# Shaping a small binder for adenylate kinase

The starting design is a helical minibinder of 63 residues, set against bacterial adenylate kinase, an enzyme that transfers phosphate between adenine nucleotides.

Target: MMKIYVAGLPGSGKTTQTEKLGKYLNLPVAQMGVILRKIAVEDGEKGEMMKQVMSTGQLLSDEEVAQIMGDEVSGEEYKDGFVMEGFPRTEKQVELFNPDFDKVIYLEVSEDALVKRLLGRGRMDDSEEAIKKRMEVQKAGFEQVLGCYRDKLVKIDGEQSVDKVFESIVAHLKDES

Starting binder: MTTEEKIEEMKERLLEALGSGMSSSELFKYYIELAREFGFSDEDLERLANMLRFLMQILDYAD

Every structure and binding effect described here comes from computation, with no experiment behind it.

The binder's third helix supplies much of the interface. Its F54 rests on target M50, V53 and M54, its I58 on target L36, and its Y61 among target M32, L36, V65 and R89. From the first helix, K11 and L15 also meet target M54, while E12 pairs with target K51. At the binder's tail, D63 forms salt bridges with target R121 and R123.

Each candidate adds binder mutations to the best design so far, called the parent.

## 1. R47H, N50K, A62S, D63E

Predicted affinity for this variant goes up. At the tail, E63 keeps the backbone hydrogen bond to target K14 and the salt bridge to R121, but loses the one to R123. Binder K50 still lies against target T56 and G57, without asparagine's hydrogen bond to S55. H47 makes no lasting contact, S62 only grazes the target, and binder Y61 loses its hydrogen bond to target Q93.

These contacts offer no clear reason for the gain. All four mutations carry forward.

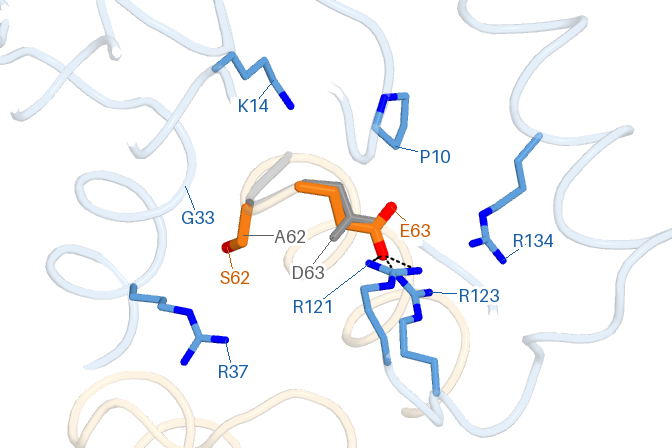
D63E and A62S near target K14, R37, R121 and R123, with old side chains in gray, new ones in orange and target residues in blue. Here and below, any dashes link polar atoms that lie close in one sampled model; some don't hold up in repeat predictions, and the text doesn't count them.

## 2. M22E, I58V, D60V, Y61M

Computed affinity drops sharply relative to the parent, and the model cannot place the binder reliably. In the parent, I58 packs against target L36 and M50, Y61 sits beside target M32 and V65, and D60 pairs with target R123. Shrinking the isoleucine, removing the ring and erasing the charge could each hurt, as could adding charge at loop position 22. The parent stays.

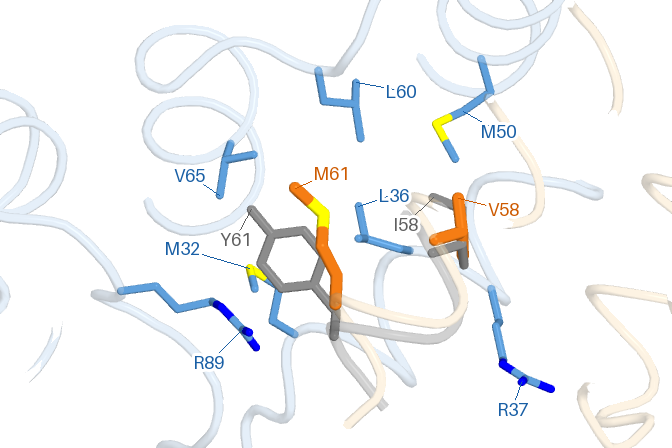
Y61M and I58V beside target M32, L36, M50, V65 and R89.

## 3. G21D, E63Q

Per the model, this pair probably leaves affinity about where it was. Binder D21 only brushes target R37, as glycine did. Neutral Q63 gives up the salt bridge to target R121 but keeps the backbone bond to K14, while binder S20 and Y61 gain hydrogen bonds to target R37 and Q93. The tail's charge may be dispensable, or those gains may offset its loss. Neither mutation is kept.

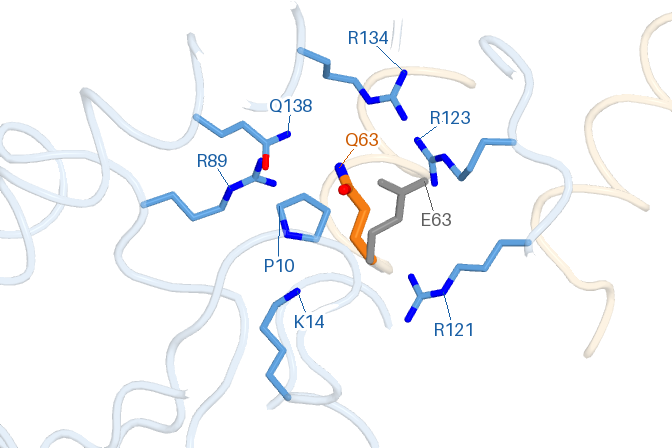
E63Q near target P10, K14, R121 and R123.

## 4. M22F, S24A

In simulations of the complex, this variant is predicted to bind more favorably than the parent. Binder F22 keeps the backbone hydrogen bond to target R37, and A24 touches target R123 as serine did. Elsewhere, binder D60 gains a backbone bond to target R89, and I58 slips off target M50.

Alanine generally suits a helix, so the second helix may be steadier, though the contacts leave the cause open. This becomes the parent.

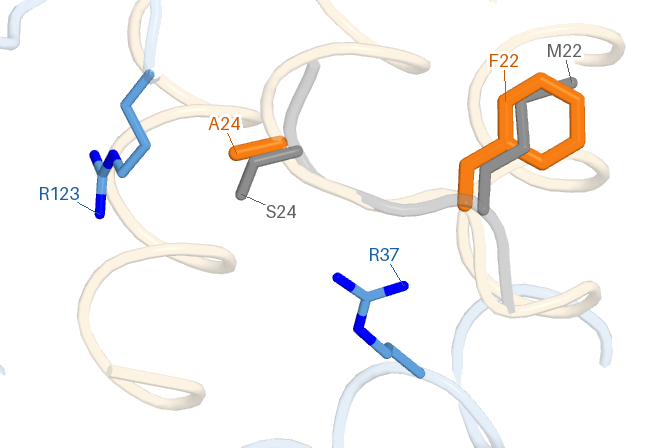
M22F and S24A with target R37 and R123.

## 5. K11N, F22Y, F54L, Y61K

With these mutations in place, predicted binding falls steeply, and no dependable pose emerges. The parent's F54 and Y61 both press rings against largely nonpolar patches of the target. Leucine offers less surface, and lysine brings a positive charge toward target R89, so either could be costly. The shorter N11 may also fall short of target M54, while Y22 adds a hydroxyl in the loop. The parent stands.

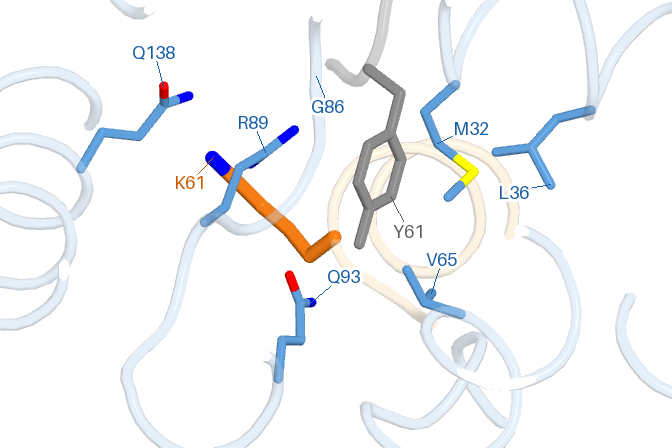
Y61K laid onto the parent's pose, among target M32, L36, V65 and R89.

## 6. L14D, L18I, K50G, L59F

Predicted affinity goes down a long way, with the binder's position left uncertain. Binder L14 and L59 had scarcely touched the target, whereas L18 lay against target R37 and A40, and K50 against T56 and G57. Aspartate and glycine both tend to weaken helices, so the damage may lie partly in the binder's own fold. All four are dropped.

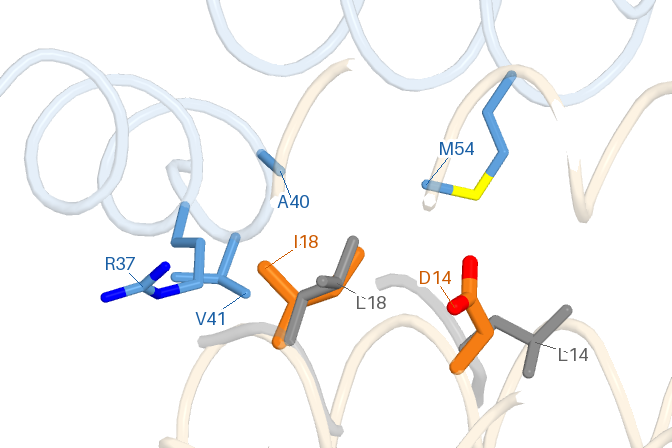
L18I and L14D near target R37, A40, V41 and M54.

## 7. S25L, L27V, F28D, Y61W

Modelled affinity decreases greatly, and there is no trustworthy complex to inspect. Tryptophan keeps position 61 aromatic, but may be too bulky for the space between target M32, L36 and V65. The other mutations remodel the second helix, where binder F28 had leaned on target M124, so the larger ring cannot be singled out. The parent is unchanged.

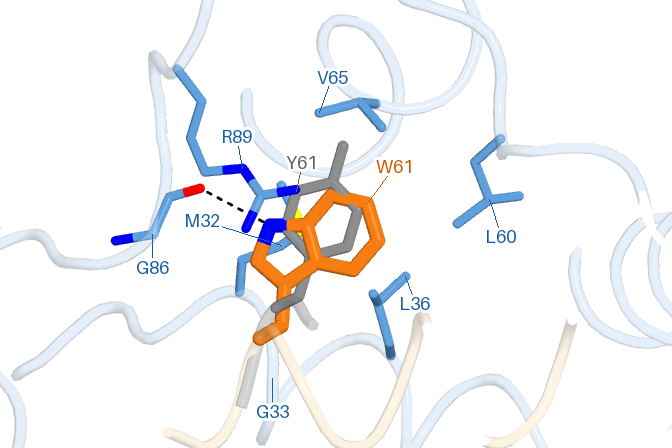
Y61W with target M32, L36, V65 and R89.

## 8. K50Y, M51S, Q57E, Y61F

The model suggests that this set lowers affinity severely, and it finds no convincing pose. Phenylalanine removes only the hydroxyl of Y61, but the accompanying changes are larger. Binder S51 has less reach toward target M54, E57 puts a charge where glutamine met target L59 and L60, and Y50 sets a ring beside target G57. Any of these could contribute, and none is kept.

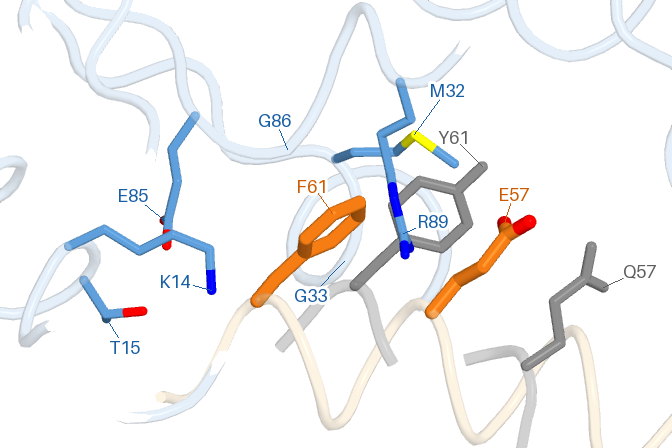
Y61F and Q57E, shown with target K14, M32, G86 and R89.

## 9. R53N, I58E

In simulation, this variant is expected to bind far less favorably than the parent and has no well-defined placement. Binder R53 had only skimmed target G57 and L59, while I58 packed against target L36. Burying a carboxylate against that leucine is the likelier problem, although asparagine could also weaken the helix. The parent stays.

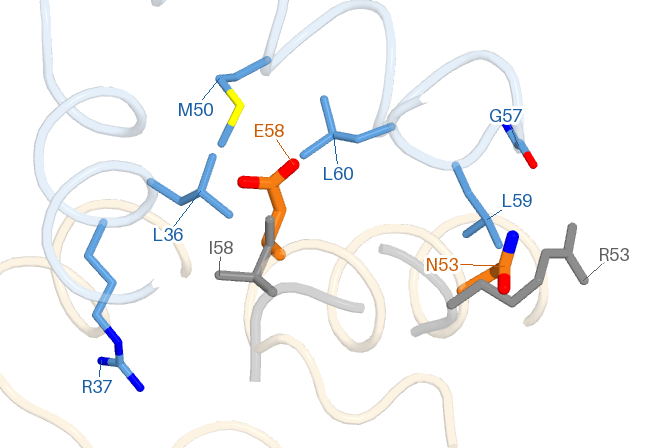
I58E and R53N laid onto the parent's pose, near target L36, G57, L59 and L60.

## 10. K11L, A24Y

With this pair in place, computed binding falls heavily. Binder L11 still touches target M54 but cannot make lysine's hydrogen bond to S55, and Y24 meets target R123 as alanine did. Binder K50 and L52 lose contact with target T56 and M124 respectively, while binder F54 gains target L60.

The bulky tyrosine may shift the binder, but these modest changes do not fully explain so large a drop. Both mutations are discarded.

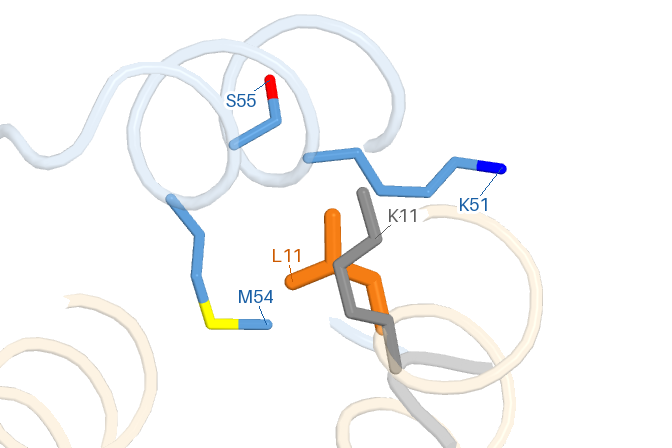
K11L beside target K51, M54 and S55.

## 11. L18K, K50W

Predicted affinity goes down sharply, and the model settles on no reliable arrangement. Binder L18 had packed against target R37, so lysine there could bring like charges together. Tryptophan at 50 may crowd the target's backbone around T56 and G57. The two effects cannot be separated, and the parent remains.

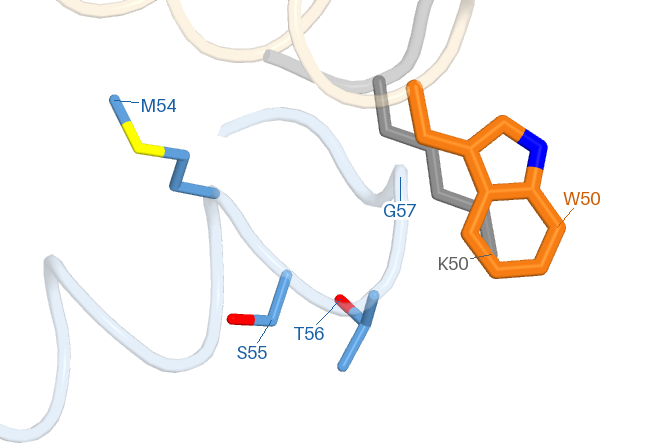
K50W laid onto the parent's pose, next to target M54, S55, T56 and G57.

## 12. K11R, D60S

Computed affinity increases relative to the parent. Binder D60 had paired with target R123, but also sat close to the negative D125. Serine gives up the salt bridge, escapes that repulsion, and adds a hydrogen bond to target R89 alongside the existing backbone one. Binder R11 packs on target M54 and S55 without lysine's hydrogen bond.

A small, neutral side chain plausibly suits the mixed charges around position 60, though R11 may share the credit. Both carry forward.

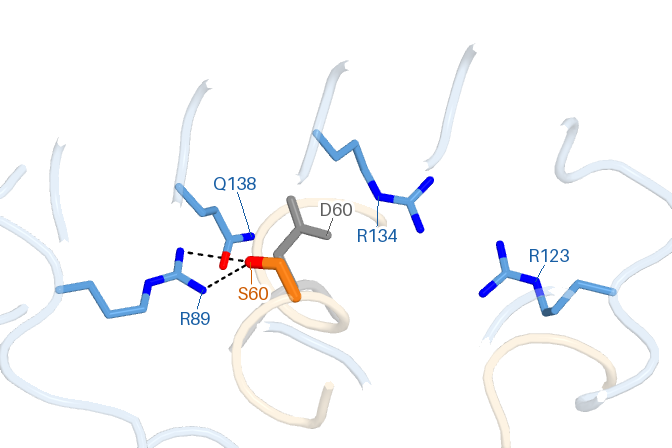
D60S with target R89, R123, R134 and Q138.

## 13. R11Q, L15P, E16K, F54L

Per the model, these mutations probably cut affinity drastically, leaving no credible pose. Proline is likely to disrupt the first helix just where binder L15 meets target A40, M50, K51 and M54. Leucine at 54 again removes the ring lying on target V53 and M54, while Q11 and K16 alter the first helix's charge. Nothing is kept.

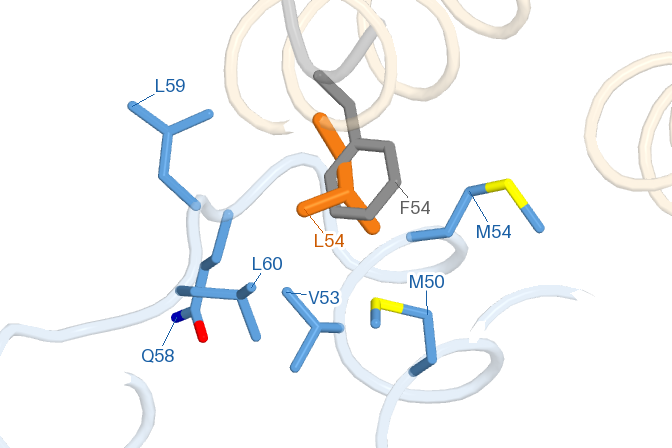
F54L against target M50, V53, M54, L59 and L60.

## 14. S23D, F28E, I32L, L59I

In simulations, this variant is predicted to bind more favorably than the parent. Binder F28 had come to make only glancing contact with target D125. Glutamate instead packs against target R123 and M124 and accepts a hydrogen bond from the M124 backbone. Binder F54 also gains contact with target L59 and L60.

Binder D23 and L32 make no steady contact, and I59 only brushes target R37. That makes E28 the most visible explanation, though it is not tested alone. This is the new parent.

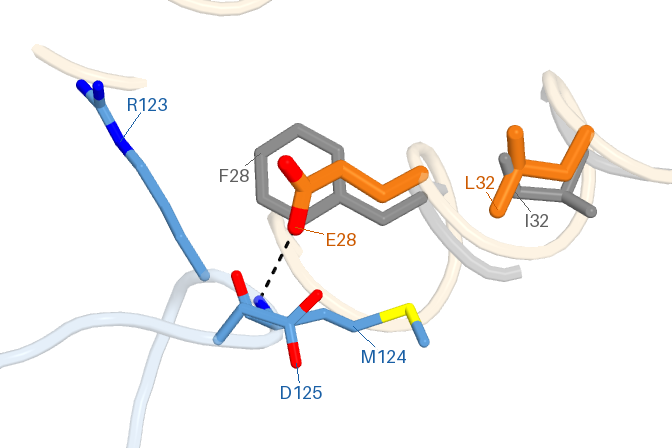
F28E and I32L, shown with target R123, M124 and D125.

## 15. L15Y, L55N, Y61L, E63D

With these four in place, predicted binding plunges and the pose becomes uncertain. Leucine at 61 lacks both the ring that met target M32, L36, V65 and R89 and the hydroxyl that, in this parent, bonds to Q93. Around target M54, binder Y15 adds bulk and N55 replaces a nonpolar contact. D63 merely restores the starting residue, making it a weaker suspect. The parent holds.

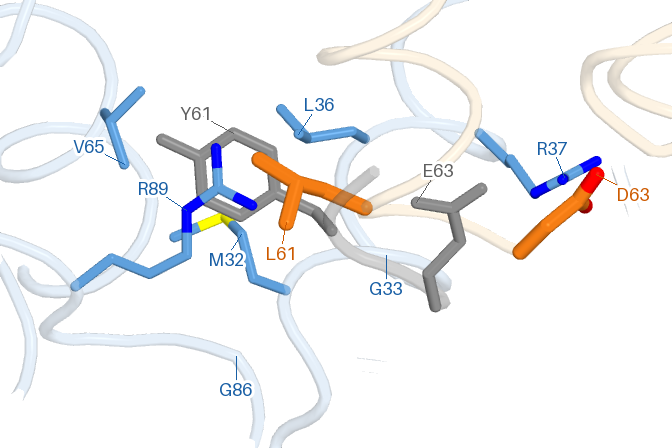
Y61L and E63D laid onto the parent's pose, with target M32, L36, V65 and R89.

## 16. M51Q, F54V

Predicted affinity for this variant goes down substantially. Binder Q51 still touches target M54, though with a more polar side chain. V54 keeps target V53 and M54 and picks up G57, but loses the ring's reach to M50, L59 and L60. Binder I58 also leaves target L60.

Thinner hydrophobic packing probably outweighs a new hydrogen bond from binder R11 to target S55. Neither mutation is kept.

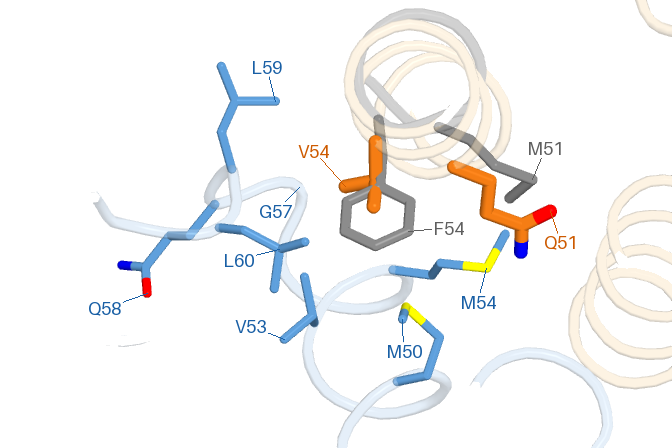
F54V and M51Q near target M50, V53, M54, L59 and L60.

## The final design

The best design is candidate 14, with a confidently modelled interface and far better predicted binding than the start. It carries K11R, M22F, S23D, S24A, F28E, I32L, R47H, N50K, L59I, D60S, A62S and D63E.

Final binder: MTTEEKIEEMRERLLEALGSGFDASELEKYYLELAREFGFSDEDLEHLAKMLRFLMQIISYSE

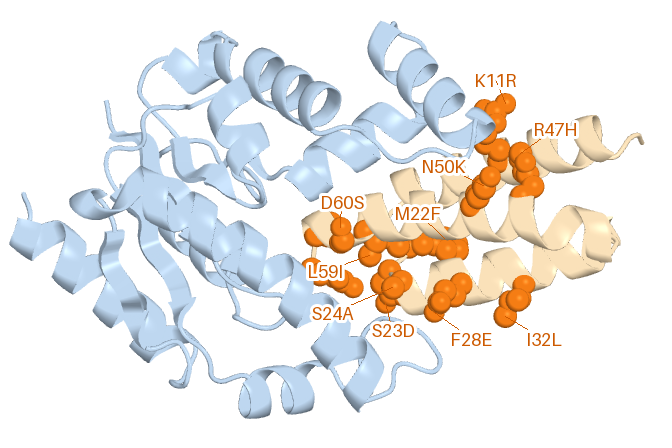
The final complex, with the target in pale blue, the binder in pale orange and side chains that differ from the start as orange spheres.

## What this target wants

The predictions favor a hydrophobic face on the binder's third helix: phenylalanine at 54 against target M50, V53, M54, L59 and L60, isoleucine at 58 against L36, and tyrosine at 61 among M32, L36, V65 and R89. Binder L15, M51 and L55 surround target M54, and L18 lies against target R37. Every candidate that replaces one of these is predicted to fare far worse, though always with other mutations present.

Around that core, the model prefers polar side chains that fit their neighbors: arginine at 11 beside target M54 and S55, glutamate at 28 for the M124 backbone, and serine at 60 for R89. Binder E12 and Q57 retain their links to target K51 and L60. The tail holds target K14 through a backbone bond and appears to tolerate a neutral residue at 63.

The predictions argue against shrinking or charging the hydrophobic anchors, putting bulky rings at 24 or 50, and placing proline or glycine within the binder's helices.